User: The target is a DUF503 domain-containing protein from Chloroflexota, possibly just one domain of it, and the binder is a nanobody.

Target: MHVGALTLELLLPGCTSLKEKRSRLKPLLAALHRTFNLSAAEIDRNDNHTLAVVACVVVANERPHIEQILSRLPSWVENQRPDLQVIDQEITFL

Starting nanobody: QVQLQESGGGLVQAGGSLRLSCAASGYTSSINLIGWYRQAPGKEREFVAAILNDGSTAYADSVKGRFTISRDNAKNTVYLQMNSLKPEDTAVYYCAAKTKDSARLKYWGQGTQVTVSS

Backbone model:
């Protein structure tokens, strides 16, 4: 059993409030869950309205399968949400 | 491709100021975002500030209000004005760039050392 996490640091250009940030992130988190069947949540920068850290977590029997899933997410996020920018990313195994 | 060169680092007393420069050359029209990242010894690299092609900016909480990122398009250079420096700002500072066709930071400078003494 392997558990992998992708940490994405996201820039939300032009975001002016925490309420707007939540409105922009909530659909993204739901779409990540729905499309990839993974757990996703904002885990840091909660008081910053232009930045967010989102974690995406997958469990599988093999690390290459986890890497295949997680490595596609940064580009998928930018393609789905041109209003966001990925400014850092890291895959870790727990 | 794109080359990035940092300059302006050095030793400064706490409360002082420095201005870092990131000069971009090569195929710079492909750049979507230029940012500053820093890494202190024994710590992971962290985001500092970024500027997008449309002029939008963002700052890490730890530097907001003290650091200002700006761009001179004629010189293809991005600046980081660092005011009210603290010992915890001591790190190697890197500029990095994302292109329009990738979600990852594709180009990195070699870094410039900033040391803030108390």
């Amino acid at each position: 059993m392997h558990v992998g996490a992708l940490t994405l640091e996201l820039l939300l250009p032009g975001c002016t409030s925490l309420k707007e940030k939540r409105s922009r992130l909530k659909p993204l988190l739901a779409a990540l869950h729905r499309t990839f069947n993974l757990s996703a949540a904002e885990i840091d920068r909660n008081d910053n309205h232009t930045l967010a850290v989102v974690a995406c977590v997958v469990v599988a029997n093999e690390r290459p399968h986890i890497e295949q899933i997680l490595s596609r997410l940064p580009s998928w996020v930018e393609n789905q949400r041109p209003d966001l920018q990925v400014i850092d990313q890291e895959i870790t195994f727990l | 491709q794109v080359q990035l060169q940092e300059s302006g680092g050095g030793l400064v007393q706490a409360g002082g100021s420095l201005r870092l420069s990131c000069a971009a050359s090569g195929y710079t029209s492909s750049i979507n975002l230029i940012g500053w990242y820093r890494q202190a010894p024994g710590k992971e690299r962290e985001f500092v500030a970024a500027i997008l092609n449309d002029g939008s900016t963002a700052y890490a909480d730890s530097v907001k209000g003290r650091f200002t990122i700006s761009r001179d398009n004629a010189k293809n250079t991005v600046y980081l004005q660092m005011n009210s420096l603290k010992p915890e700002d001591t790190a190697v500072y890197y500029c990095a760039a994302k292109t329009k066709d990738s979600a990852r930071l594709k180009y990195w400078g070699q870094g410039t050392q900033v040391t803030v003494s108390s």

How does this design sit?

Advisor: All the structures and outcomes here are computed predictions about the interface, not measurements. Numbering runs sequentially along each chain, not by an antibody scheme.

The binder's CDR2 residues L52 and A58 rest against target L11, with L52 also reaching P13. In CDR3, K98 forms a salt bridge with target E78, and A103 nestles against P74, E78 and V86. The framework joins in: F47 meets target L51 and I87, Y37 hydrogen-bonds to the I87 backbone, and R45 pairs with D88.

User: Is L105W predicted to hold the target more firmly than the starting design does?

Advisor: Yes, more firmly, and it becomes the baseline. In CDR3, leucine only grazes target I87, whereas the broad tryptophan ring lies against it, probably covering more hydrophobic surface. The pose also shifts: binder L33 and F47 reach target L11, while the Y37 and R45 bonds disappear, so the gain may not be purely local.

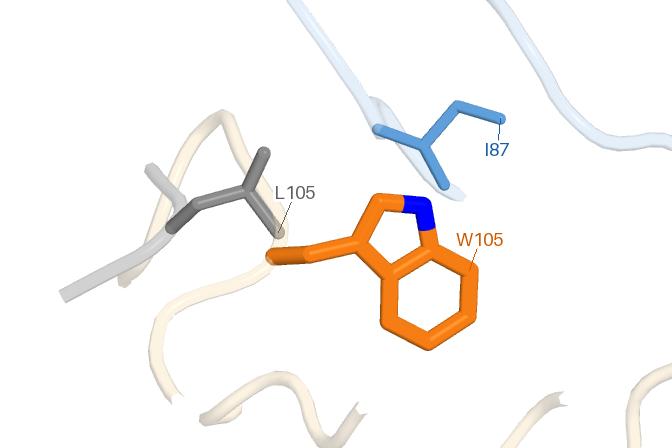
L105W beside target I87, with the old side chain gray, the new one orange and target residues blue. Dashes in these pictures mark polar contacts in a single prediction; some don't hold up in repeat predictions, and the text doesn't count them.

User: After W105Y, does the modelled binder attach better?

Advisor: No, it attaches less well, so tryptophan stays. Tyrosine still lies against target I87, but binder L33 leaves target L11, and T57 loses its backbone bond to G14. Despite new contacts elsewhere, the smaller ring seems to support the pose less well.

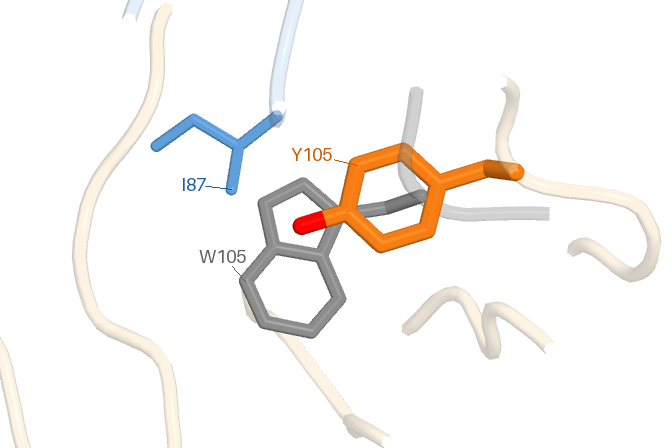
W105Y with target I87.

User: What is the verdict on Y59M?

Advisor: Neutral; predicted binding is flat, and the baseline stands. This CDR2 residue hydrogen-bonds to target T50 through its own backbone, which methionine does equally well.

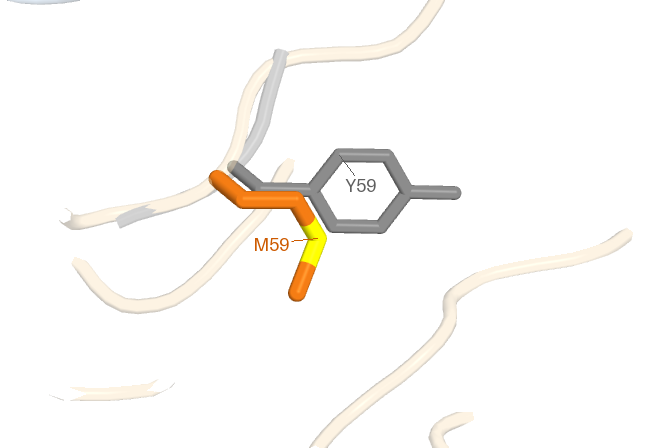
Y59M, with no target residue close enough to draw.

User: Is binding lost with D101G?

Advisor: No, it is predicted to be preserved, though the change isn't kept. The CDR3 aspartate only brushes target S75. Glycine makes a backbone hydrogen bond to target E78 instead, with no net benefit.

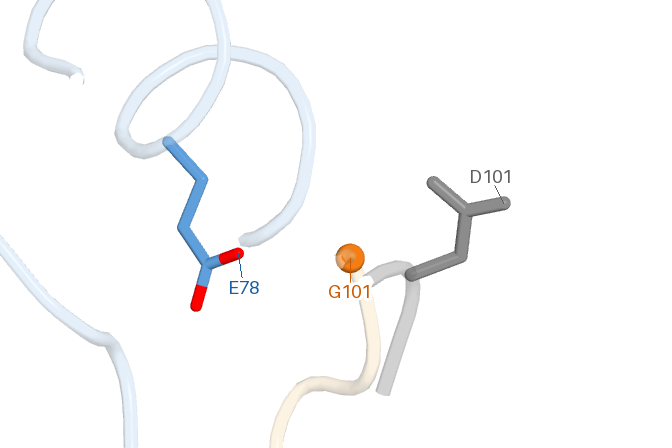
D101G with target E78.

User: Would one expect A50F to bind less well than the baseline?

Advisor: Yes, far weaker binding is expected, and it is dropped. The CDR2 alanine sits just within reach of target L11. With phenylalanine, no reliable bound arrangement emerges, so there are no new contacts to read. The ring plausibly lacks room.

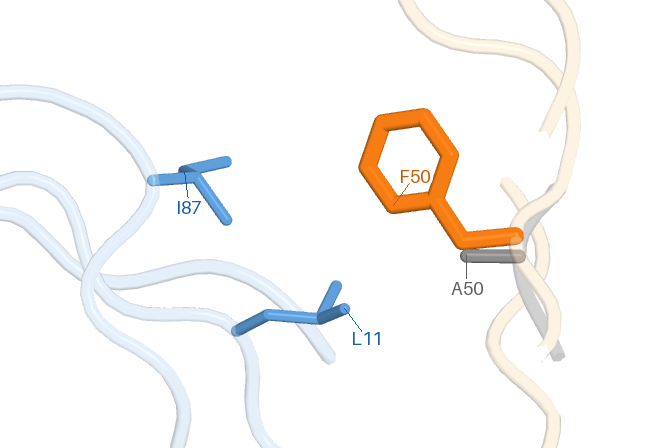
A50F with target L11 and I87.

User: Does T57K give a firmer predicted hold?

Advisor: No, it is just as firm, so threonine remains. Both residues bond backbone to backbone with target G14, and the added positive charge finds no partner beside this CDR2 position.

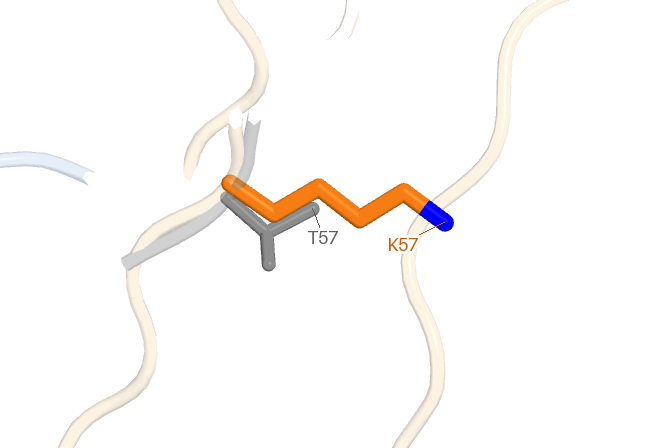
T57K, with no target residue near enough to show.

User: Does the binder attach better with A50L?

Advisor: No, it is predicted to attach far less well, and alanine stays. Its light touch on target L11 again gives way to an unreliable pose. Since leucine and phenylalanine are both hydrophobic, size is the likely problem.

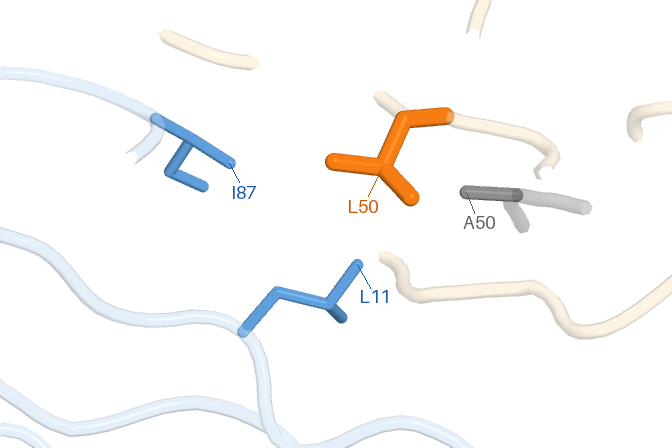
A50L with target L11 and I87.

User: How would you judge T57Q?

Advisor: Neutral; computed binding is level, and it isn't adopted. Glutamine keeps the backbone bond to target G14, as threonine and lysine do, suggesting that the side chain matters little here.

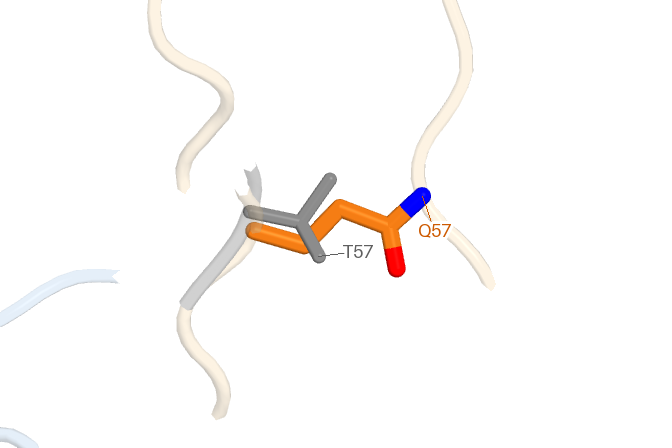
T57Q, with no target residue in drawing range.

User: Does S102L cost any binding?

Advisor: No, predicted binding holds, and the baseline is unchanged. Serine and leucine both merely skim target E78 and V86, so the extra hydrophobic bulk in CDR3 goes unused. Binder D101 nears the like-charged target E78 and R104 loses a bond to the Q89 backbone, at no evident cost.

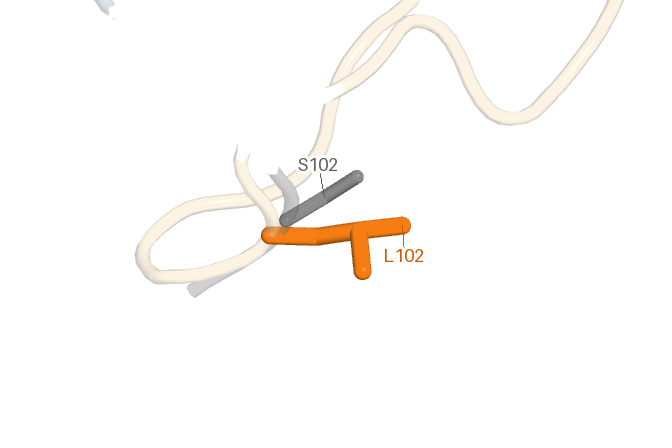
S102L, with no target residue close enough to appear.

User: Should one anticipate weaker binding from K98L?

Advisor: Yes, weaker binding is anticipated, so lysine stays. It forms a salt bridge with target E78 and a hydrogen bond with Q85, and leucine can make neither. Leucine leans on target I87 instead, while binder L33 leaves target L11. The hydrophobic contact apparently cannot replace the polar ones.

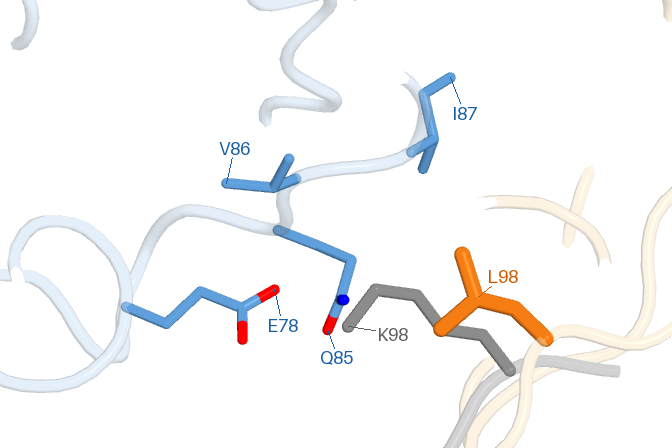
K98L with target E78, Q85, V86 and I87.

User: Is the target held more firmly with S56G?

Advisor: No, about as firmly in the prediction, and serine is retained. It lightly touches target P13 from CDR2, while glycine has no lasting contact. Binder Y37 and F47 regain their contacts with target I87, without an overall gain.

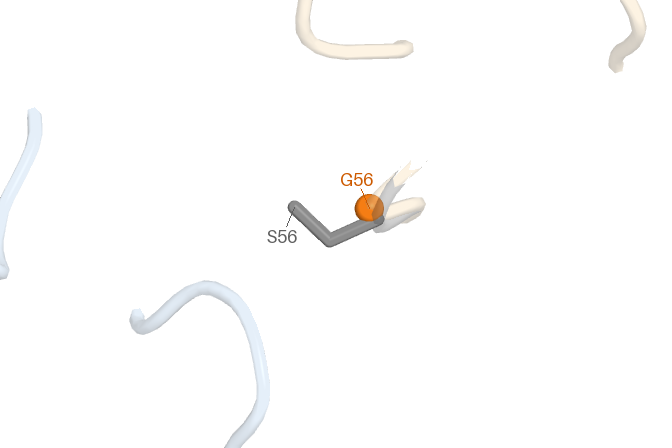
S56G, with the old binder laid onto the new pose and no target residue near enough to draw.

User: Does A58G improve attachment?

Advisor: Yes, it is predicted to attach better, making L105W+A58G the baseline. Alanine presses against target L11 and T50, while glycine only grazes them. Binder Y37 and F47 engage target I87, and S56 meets P13, while the N32 bond to Q85 and the R104 bond to Q89 go.

Removing the methyl may let CDR2 settle more comfortably. However, the same new contacts appear with W105Y, so they alone don't explain the gain.

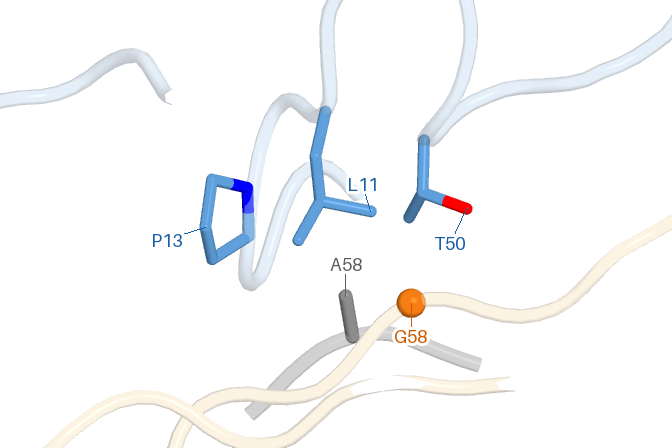
A58G with target L11, P13 and T50.

User: What verdict does A103L get?

Advisor: Unfavourable; predicted binding goes down, so alanine remains. It fits against target P74, E78 and V86 while its backbone bonds to Q89. Leucine reaches S75 on the target's helix but gives up V86 and Q89, and binder L33 and Y37 lose contacts too. The larger side chain may push CDR3 off the target's strand.

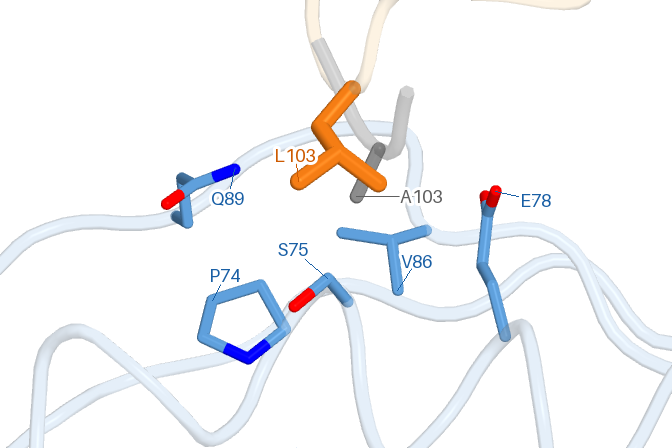
A103L with target P74, S75, E78, V86 and Q89.

User: Is binding lost with Y59W?

Advisor: No, a gain is predicted, and the baseline becomes L105W+A58G+Y59W. Both residues make backbone hydrogen bonds to target N48 and T50. Elsewhere, binder K98 trades its hydrogen bond to target Q85 for a packing contact, and A103 eases off E78. These contacts don't explain the improvement.

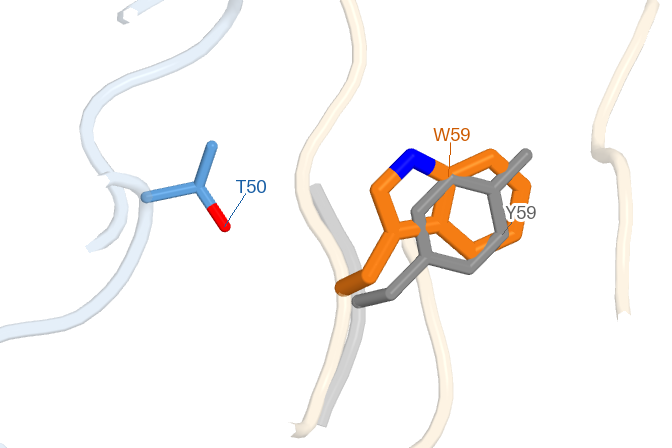
Y59W with target T50.

User: Would you expect G58D to bind less well than the baseline?

Advisor: Yes, much weaker binding is expected, and glycine stays. Glycine sits lightly against target L11 and T50, whereas aspartate yields no trustworthy pose. Since even alanine does less well than glycine, space is probably tight, and burying a charge beside a leucine would add to the cost.

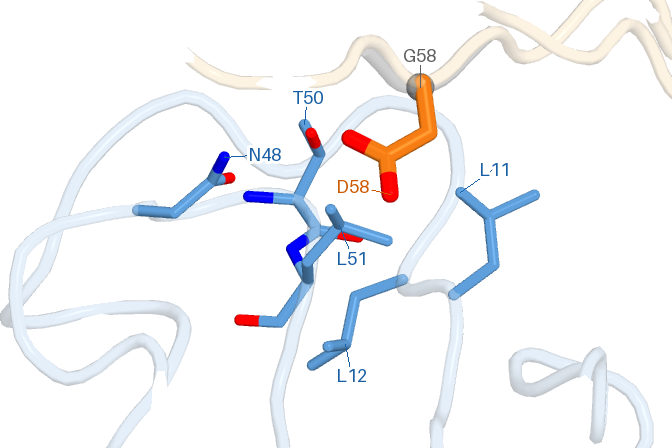
G58D laid onto the earlier design's pose, with target L11, L12, N48, T50 and L51.

User: Does W105L leave the target more firmly bound?

Advisor: No, far less firmly in the model, so the reversal is discarded. Tryptophan now both lies against target I87 and hydrogen-bonds to its backbone. Leucine has no ring NH to donate and hardly reaches I87. Binder L33 and F47 also leave target L11, and T57 loses G14. Restored bonds to target Q85 don't compensate, suggesting that tryptophan steadies the wider interface.

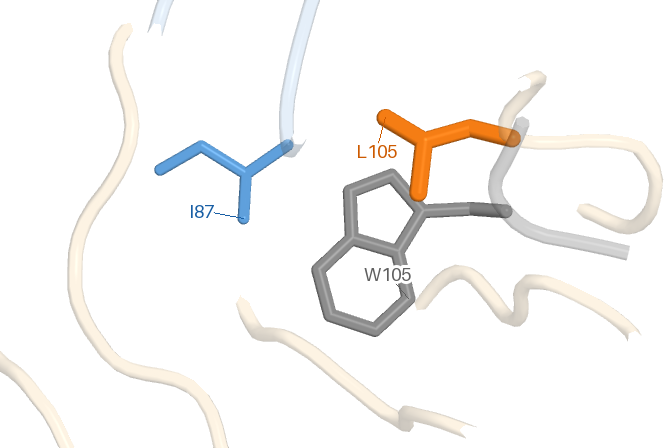
W105L with target I87.

User: Does the binder attach better after N32R?

Advisor: No, it is predicted to attach less well, and asparagine is kept. This CDR1 residue just brushes target Q85. Arginine also brushes E78 but forms no salt bridge. Meanwhile, binder L33, L52 and A103 lose contact with target L11, Q85 and V86 respectively, so the long side chain may unsettle the fit.

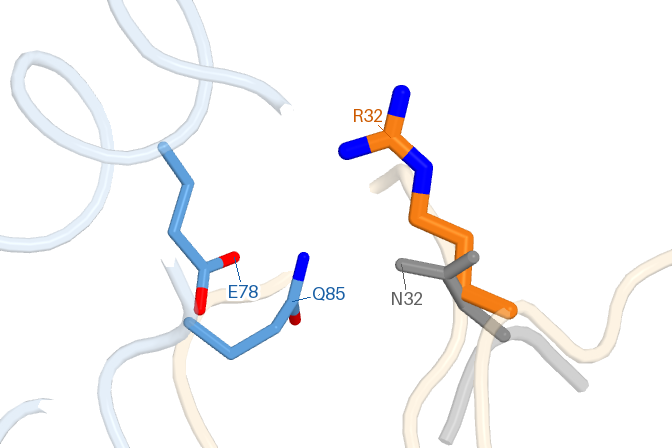
N32R with target E78 and Q85.

User: What is your verdict on A103F?

Advisor: Unfavourable; computed binding falls, and the baseline stands. Phenylalanine keeps target P74 and V86, adds S75 and E78, and swaps the backbone bond to Q89 for one to D88. However, binder Y37 and F47 lose target I87, and D101 approaches the like-charged E78. As with leucine, bulk seems to displace the loop.

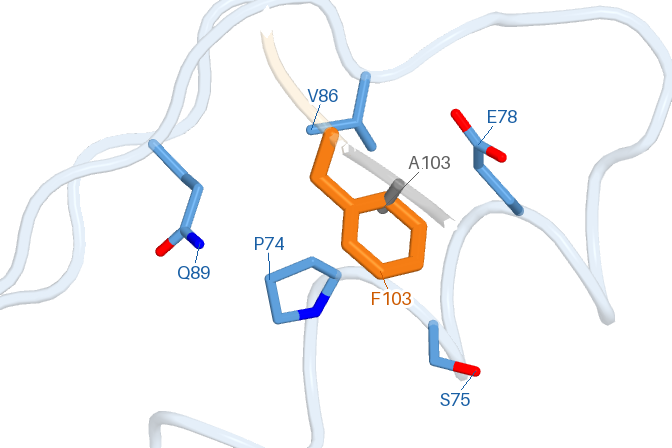
A103F with target P74, S75, E78, V86 and Q89.

User: Which design comes out best?

Advisor: L105W+A58G+Y59W is predicted to bind far better than the start, although its modelled interface is only moderately confident.

Final nanobody: QVQLQESGGGLVQAGGSLRLSCAASGYTSSINLIGWYRQAPGKEREFVAAILNDGSTGWADSVKGRFTISRDNAKNTVYLQMNSLKPEDTAVYYCAAKTKDSARWKYWGQGTQVTVSS

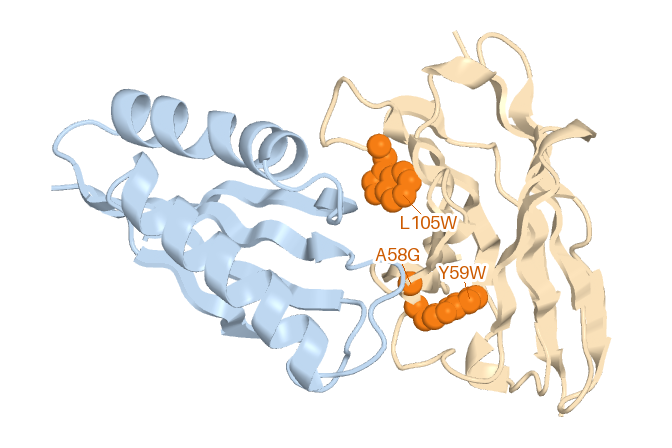
The whole final complex, with the target pale blue, the binder pale orange and side chains that differ from the start as orange spheres.

User: What does this target want from a binder?

Advisor: The predictions favour covering its hydrophobic strand residues. Target I87 takes binder W105, whose ring offers both packing and a hydrogen bond, supported by Y37 and F47. Binder L33 and F47 cover target L11. Positively charged K98 answers target E78 better than leucine does.

They also favour small side chains where the fit appears close: alanine at binder positions 50 and 103, and glycine at 58. Binder positions 57 and 59 grip the target's loops at G14, N48 and T50 through backbone bonds and tolerate substitution, with tryptophan preferred at 59 for unclear reasons. The changes tried at 56, 101 and 102 make little difference.

The predictions argue against bulk at 50 or 103, aspartate at 58, arginine at 32, and giving up K98 or W105.